Mutations at the interface of a nanobody with an iron-molybdenum cofactor-binding protein

A phenylalanine on a helix, with methionine, valine and isoleucine side chains on nearby strands, marked the site examined on the target, an iron-molybdenum cofactor-binding protein from Deferribacterales. The binder was a nanobody (VHH) of 122 residues. All structures and binding outcomes described here were computed, and none was measured.

Target sequence: MKIAIPLDYNKRISDHFGHSQYFLVAEFVDNQVKNKNIFDAPDHQFGSYPMWLISQNIDVLICKGIGHKAVEILNNKGVKVITGVESADPDEALDKFVKGEVTSTGAFCEGGSSCH

Starting binder sequence: QVQLQESGGGLVQAGDSLRLSCTTSGSLSNFNAMGWFRQAPGEEREFGASIAVTGYTKYADSVKGRFTISRDNAKNTVYLQMNSLKAEDTAVYYCAAFGFGRRVTPEEAEYWGQGTQVTVSS

The two are predicted to dock like this:
């Protein structure tokens, strides 16, 4: 299972998925984090971030804010999206995910520029 | 629609063991967690045990050390091994499935099984 978390310049969880500088990708095997890597986000073009995640075989995206169009693209390809996480710390979000404790508040970004 | 079917309930004596099974009609990996809840007559459903998609397990204090939850992804089945059963374990036991981003609570379960009766006589 592969988990992605969008990161800002400071490698904290991005406030907006579409404005991310990096992605943390963690792989779970046998109930443990096997691999954890940070990748540069792809060139910023319409749909490039969701398509990049799909190309990396991401199973779950954990984020704060995300646009409705991005969620639609991801869900259509079987990617589960958890929105509105409160932590800025990606390692804390991963630890909560391991324990089944990450909850979705359903936060979305209007027009892809401001998050709610 | 996903269907959950419990089995393995019955009448046993205090101190006995019993193993419950919950078979899903879909892949267990489609859910963030699977759980066992129980309901005694006149009471609300209460948490017993859960297993996350990651394999992480949680238990209610009342069953910790006596009950073990496990899963078999190849069989789409979750088990509850119940040892050292007591009269207070008498209840209908329900299997539940939880989507990603949901809390493991009765109010947030995506699917429920129909339940299996466990009766522990002294």
């Amino acid at each position: 299972m592969k988990i992605a978390i969008p990161l800002d310049y400071n490698k904290r969880i991005s406030d907006h998925f579409g404005h991310s500088q990096y992605f943390l990708v963690a792989e779970f095997v046998d109930n443990q984090v096997k691999n954890k890597n940070i990748f540069d986000a792809p060139d910023h073009q319409f749909g490039s971030y969701p398509m990049w995640l799909i190309s990396q075989n991401i199973d779950v995206l954990i984020c704060k804010g995300i646009g409705h169009k991005a969620v639609e693209i991801l869900n259509n390809k079987g990617v589960k999206v958890i929105t509105g996480v409160e932590s800025a710390d990606p390692d804390e979000a991963l630890d909560k995910f391991v324990k089944g404790e990450v909850t979705s508040t359903g936060a979305f970004c209007e027009g892809g520029s401001s998050c709610h | 629609q996903v269907q959950l079917q419990e089995s393995g309930g019955g009448l046993v004596q205090a101190g006995d063991s019993l193993r419950l099974s919950c078979t899903t009609s879909g892949s267990l990996s489609n859910f963030n967690a699977m759980g066992w809840f129980r309901q005694a007559p006149g009471e609300e459903r209460e948490f017993g045990a859960s297993i996350a998609v990651t394999g992480y397990t949680k238990y209610a204090d009342s069953v910790k050390g006596r009950f073990t939850i496990s899963r078999d992804n190849a069989k789409n089945t979750v088990y509850l091994q119940m040892n050292s059963l007591k009269a207070e374990d008498t209840a209908v036991y329900y299997c539940a499935a939880f989507g990603f981003g949901r809390r493991v609570t009765p109010e947030e379960a995506e699917y429920w099984g129909q339940g299996t009766q466990v009766t522990v006589s002294s």

Residues were numbered sequentially along each chain, not by an antibody scheme. In the starting model, Phe100 of the binder's CDR3 loop lay against target Val60, Lys80, Ile82 and the helical Phe97. Binder Gly101 formed a backbone-to-backbone hydrogen bond with target Ser104, and binder Arg103 rested on target Thr103. In the binder's CDR2, Val53 touched target Met1, while Thr54 met target Phe97 and Val98 and hydrogen-bonded to the latter's backbone. Binder Tyr56 covered target Val98 and Lys99, and binder Lys58 made a hydrogen bond to the target Lys99 backbone and a salt bridge with target Glu101. Each trial modified the best design so far, called the incumbent, and was compared with it.

The first trial, asparagine in place of Gly101 in CDR3, seemed to hurt predicted binding. The glycine's backbone bond with target Ser104 gave way to hydrogen bonds with that serine and the backbone of target Val81 and Thr83. Meanwhile, binder Lys58 lost its bond to target Lys99, so accommodating the new side chain may have compromised the fit elsewhere.

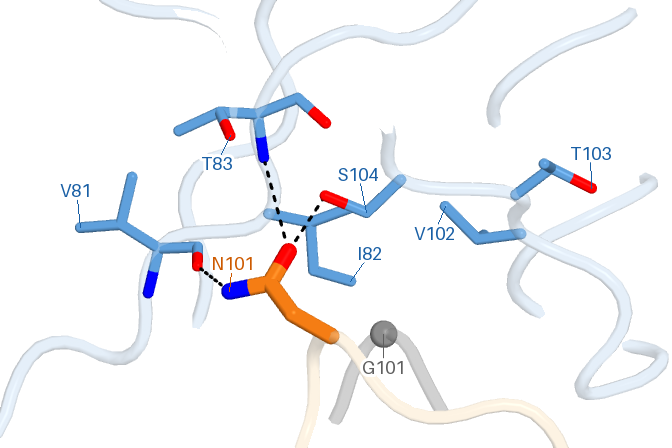
Asparagine (orange) in place of Gly101 (gray), with target Val81, Ile82, Thr83, Val102, Thr103 and Ser104 in blue. These views use one predicted model apiece and draw its polar contacts as dashes; the text counts only contacts that most of the models share.

The binder was next altered by arginine in place of Lys58 and leucine in place of Phe100. Its predicted grip loosened greatly, and no reliable pose emerged. The pair changed both the salt-bridge partner of target Glu101 and the ring against target Phe97, and either could have been responsible.

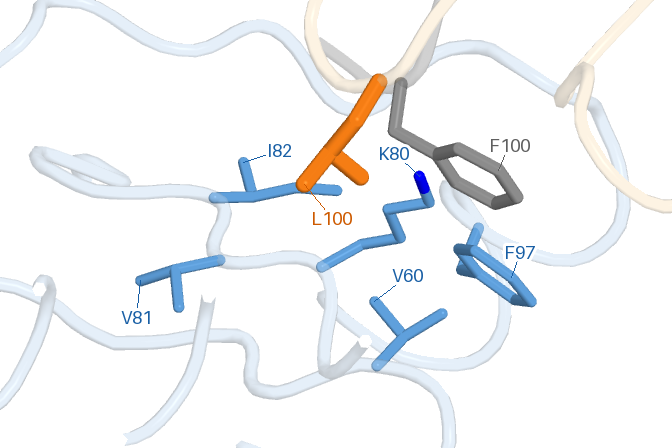
Leucine in place of Phe100, overlaid on the earlier pose, with target Val60, Lys80, Val81, Ile82 and Phe97.

Engineered into the incumbent's CDR3, proline in place of Arg103 preserved predicted binding. Proline rested on target Thr103 as arginine had, and binder Tyr56 gained a contact with target Asn31. The positive charge appeared dispensable, but the incumbent stayed as it was.

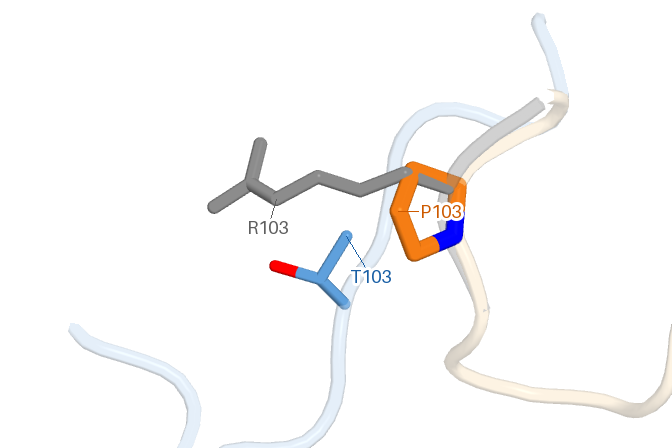
Proline in place of Arg103, beside target Thr103.

Taken on its own, alanine in place of Gly55 appeared binding-neutral in the model. Either residue only grazed target Asn31 from CDR2, which suggested that the added methyl group had little to clash with or bury against. It was not carried forward.

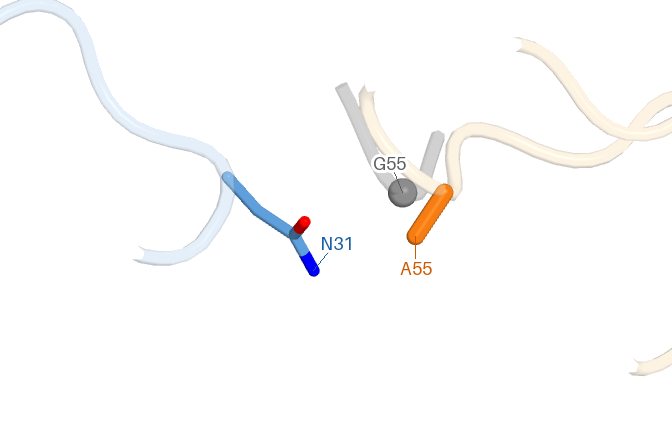
Alanine in place of Gly55, beside target Asn31.

Serine in place of Tyr56 seemed to hurt predicted binding severely. The tyrosine had lain across target Val98 and Lys99, and without it the binder could not be placed with confidence. A short polar side chain probably could not cover that helical surface as the ring had.

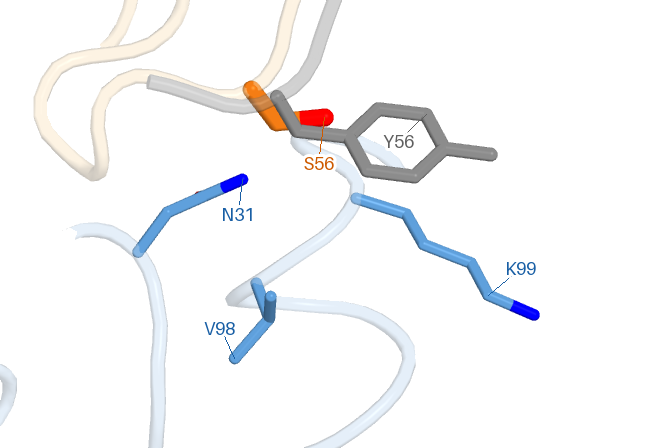
Serine in place of Tyr56, with target Asn31, Val98 and Lys99.

CDR3 was then altered by tyrosine in place of Phe100 together with proline in place of Arg103. The predicted grip tightened, and this variant became the incumbent. Tyrosine kept the ring's contacts with target Val60, Lys80, Ile82 and Phe97, and proline stayed on target Thr103, so the contacts did not explain the gain. Proline alone had been neutral, which pointed to the tyrosine or to the combination.

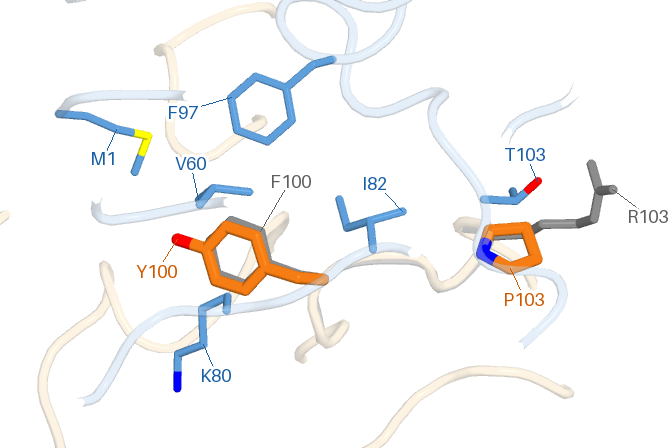
Tyrosine in place of Phe100 and proline in place of Arg103, with target Met1, Val60, Lys80, Ile82, Phe97 and Thr103.

Introduced together into CDR2, aspartate in place of Ala52 and asparagine in place of Val53 sharply weakened predicted binding. No dependable pose remained. The alanine had skirted target Val98, Lys99 and Gly100, and the valine had touched target Met1. Burying a charge or an amide without partners could have been costly, although the two effects were not separated.

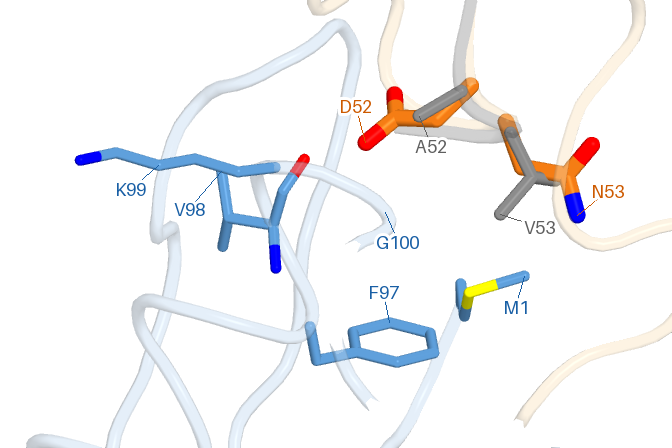
Aspartate in place of Ala52 and asparagine in place of Val53, overlaid on the earlier pose, with target Met1 and Phe97 through Gly100.

By itself, methionine in place of Tyr100 appeared to disfavor binding in the model. It still reached target Lys80 and Ile82 but gave up Val60 and Phe97, and a new hydrogen bond from binder Asn32 to the target Gly100 backbone did not compensate. A flexible chain seemed a poor substitute for a broad ring.

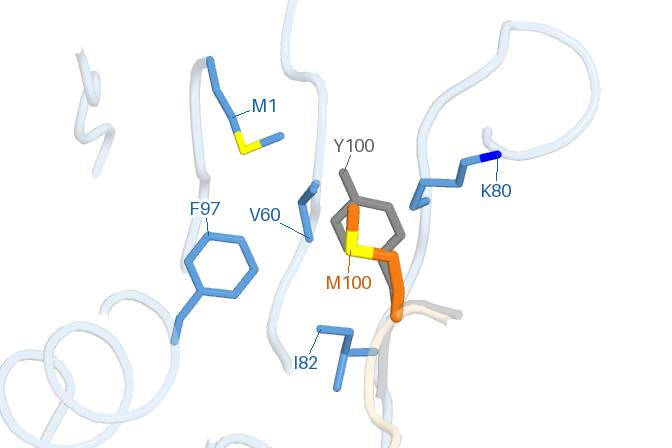
Methionine in place of Tyr100, with target Met1, Val60, Lys80, Ile82 and Phe97.

Leucine in place of Gly101 seemed to do great harm to predicted binding. Where glycine had paired with the backbone of target Ser104, the variant had no trustworthy pose. That close approach may have required the small size or conformational freedom of glycine.

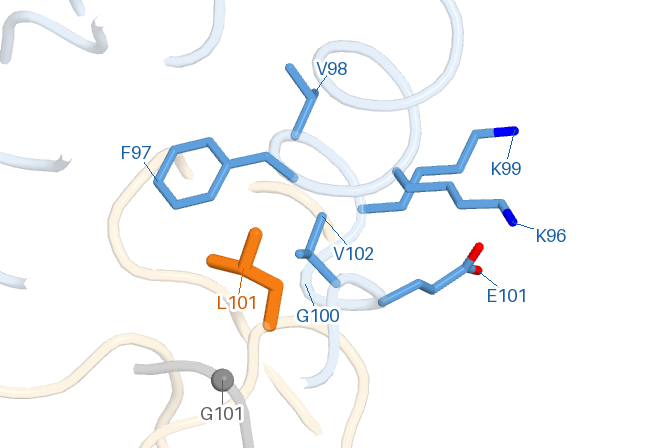
Leucine in place of Gly101, overlaid on the earlier pose, with target Lys96 through Val102.

The binder's CDR1 was altered by glutamine in place of Asn32. Its predicted grip tightened greatly, and the mutation was kept. Asparagine had only brushed target Phe97 and Gly100, whereas glutamine lay against target Gly100 and hydrogen-bonded to its backbone and that of target Val102. One extra methylene apparently brought the amide within reach of both loop residues, outweighing the packing lost between binder Lys58 and target Glu101.

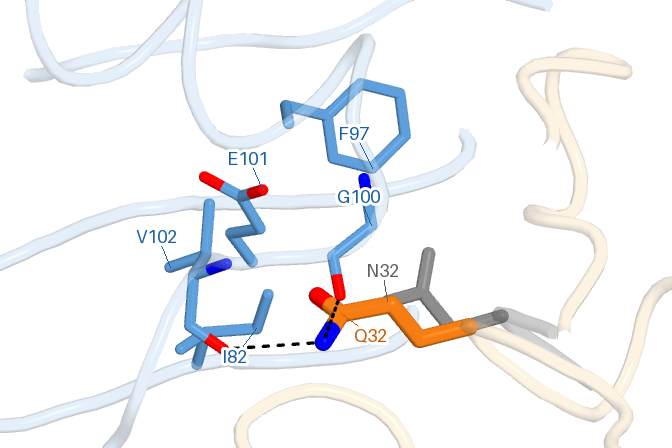
Glutamine in place of Asn32, with target Ile82, Phe97, Gly100, Glu101 and Val102.

Engineered into this new incumbent, methionine in place of Tyr100 again loosened predicted binding. It retained target Val60, Lys80 and Ile82 but not Phe97. Binder Gln32, Val53 and Thr54 gained contacts with target Val102, Phe97 and Asn31, respectively, without offsetting the loss. Both methionine trials thus suggested that the ring's contact with target Phe97 mattered.

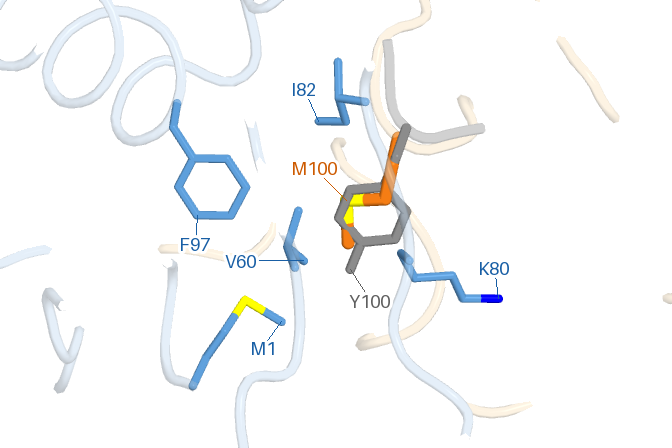
Methionine in place of Tyr100, among target Met1, Val60, Lys80, Ile82 and Phe97.

Taken alone, phenylalanine in place of Tyr100 appeared neutral for predicted binding. Both rings met target Val60, Lys80, Ile82 and Phe97. The hydroxyl therefore seemed to add little in this background, which cautioned against crediting it with the earlier gain. The incumbent kept its tyrosine.

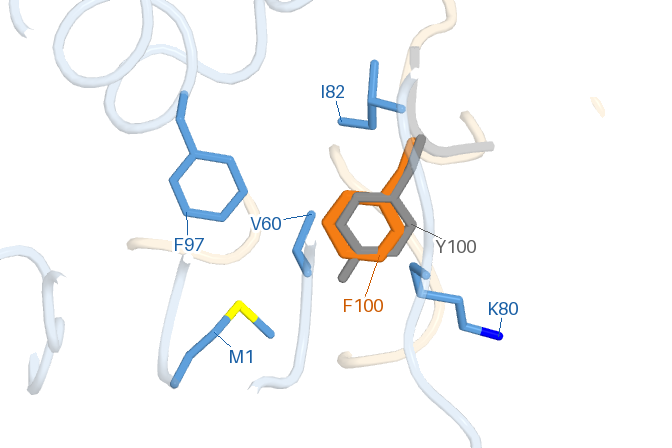
Phenylalanine in place of Tyr100, with target Met1, Val60, Lys80, Ile82 and Phe97.

In CDR2, leucine in place of Thr54 seemed to help predicted binding and was carried forward. Threonine had by then touched target Phe28, Phe97 and Val98, with a hydrogen bond to the Val98 backbone. Leucine lost that bond but extended the packing to target Met1 and Asp30, and its backbone paired with that of target Asn31. Binder Val53 also reached target Phe97. The larger aliphatic side chain probably filled this mostly nonpolar patch better.

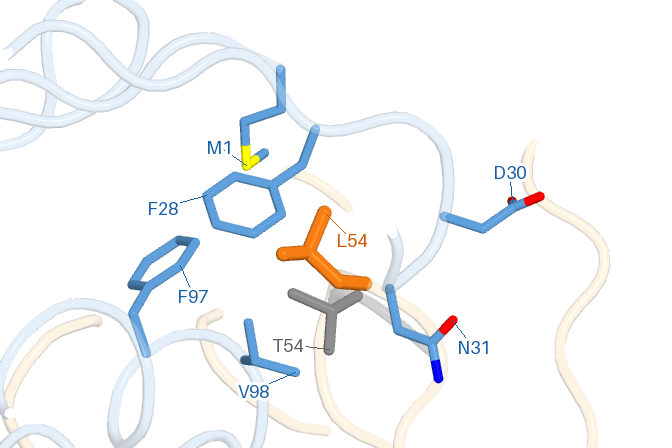
Leucine in place of Thr54, with target Met1, Phe28, Asp30, Asn31, Phe97 and Val98.

The binder was then altered by methionine in place of Leu54 and lysine in place of Gly101. Its predicted grip became far looser. The pose shifted, with methionine reaching target Ile3 but leaving Asp30, Asn31 and Val98, and lysine scarcely meeting target Ser104. Binder Gln32 traded its bond to the target Gly100 backbone for one to Glu101, and binder Ser29 bonded to target Lys80, while binder Val53 and Tyr100 lost target Met1 and Val60, respectively. Earlier results cast suspicion on removing the glycine, but neither mutation was tested alone.

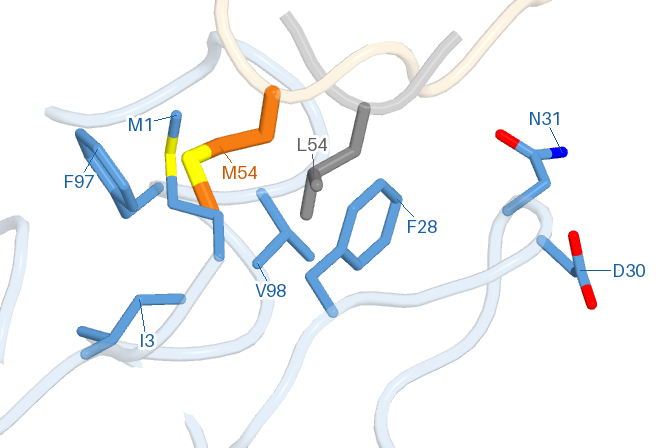
Methionine in place of Leu54, with target Met1, Ile3, Phe28, Asp30, Asn31, Phe97 and Val98.

Built into the incumbent together, alanine in place of Leu54 and serine in place of Tyr56 greatly weakened predicted binding. Alanine kept the backbone bond with target Asn31 but packed only against target Val98. Serine also touched Val98, whereas the tyrosine had rested on target Lys99. Both truncations presumably buried less surface, although their shares of the loss were unknown.

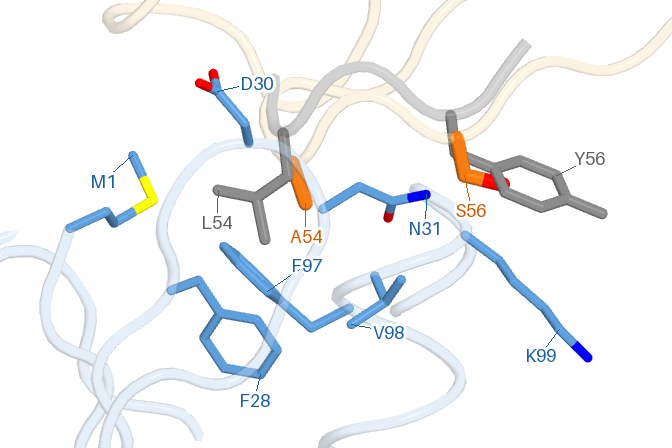
Alanine in place of Leu54 and serine in place of Tyr56, with target Met1, Phe28, Asp30, Asn31, Phe97, Val98 and Lys99.

On its own, tyrosine in place of Leu54 appeared to disfavor binding strongly in the model. The ring contacted target Met1, Phe28, Asn31 and Phe97, and its backbone bonded to Asn31, but target Asp30 and Val98 were lost. Binder Val53 also parted from target Phe97. The patch seemed to suit a branched aliphatic group better than a long, rigid one with a polar tip.

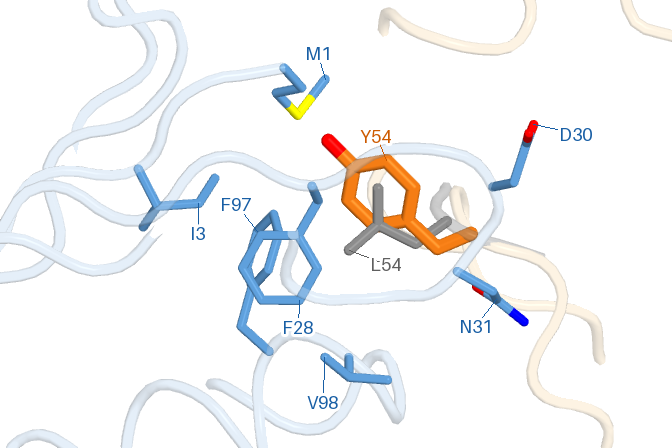
Tyrosine in place of Leu54, with target Met1, Ile3, Phe28, Asp30, Asn31, Phe97 and Val98.

Aspartate in place of Asn30 in CDR1 seemed not to matter for predicted binding and was not retained. A glancing contact with target Lys80 became a salt bridge, whose benefit may have been cancelled by the cost of drawing both charges away from water.

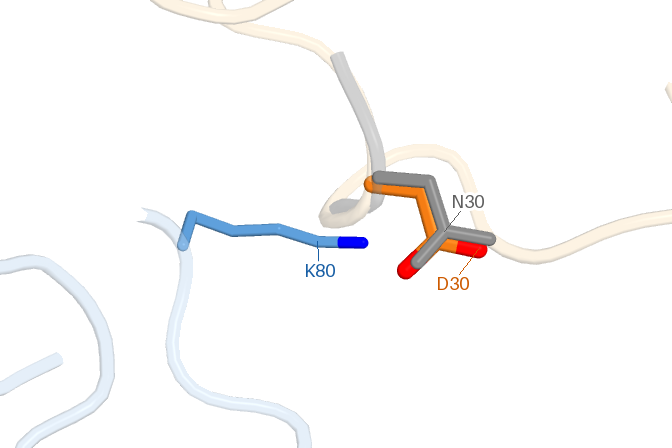
Aspartate in place of Asn30, beside target Lys80.

CDR2 was altered by arginine in place of Tyr56, and the predicted grip loosened. Arginine touched target Val98 as well as the tyrosine's partner, Lys99, so the contacts alone did not explain the result. A positive charge beside that lysine, or the loss of a rigid ring, may have been unfavorable.

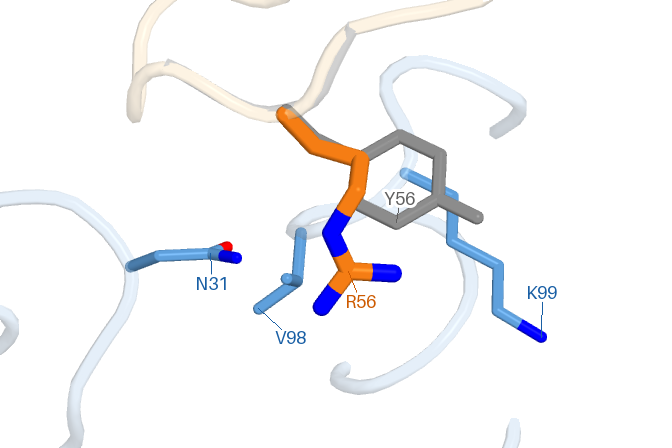
Arginine in place of Tyr56, with target Asn31, Val98 and Lys99.

The best design overall carried glutamine in place of Asn32, leucine in place of Thr54, tyrosine in place of Phe100 and proline in place of Arg103. It was predicted to bind far better than the starting nanobody, and its interface was modelled with confidence.

Final binder sequence: QVQLQESGGGLVQAGDSLRLSCTTSGSLSNFQAMGWFRQAPGEEREFGASIAVLGYTKYADSVKGRFTISRDNAKNTVYLQMNSLKAEDTAVYYCAAFGYGRPVTPEEAEYWGQGTQVTVSS

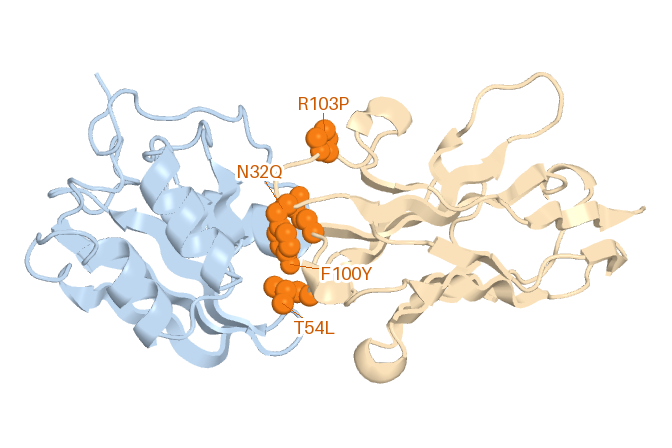
The whole final complex, with the target in pale blue, the binder in pale orange and the side chains that differ from the start as orange spheres.

The predictions favored a binder that combined nonpolar packing around target Phe97 with hydrogen bonds to the backbone of neighboring loops. For packing, they favored an aromatic ring, tyrosine or phenylalanine, at binder position 100 against target Val60, Lys80, Ile82 and Phe97. They also favored leucine at binder position 54 against target Met1, Phe28, Phe97 and Val98, and tyrosine at position 56 over target Lys99. For hydrogen bonding, they favored glutamine at binder position 32, long enough to reach target Gly100 and Val102, and glycine at position 101 opposite target Ser104. Binder Ala52, Val53 and Lys58 were changed only in unfavorable pairs, so keeping them was the cautious reading, while positions 30, 55 and 103 tolerated the mutations tried. The changes to avoid in the binder, by these predictions, were a side chain at position 101, methionine at 100, serine or arginine at 56, tyrosine at 54, and polar residues at 52 and 53 together.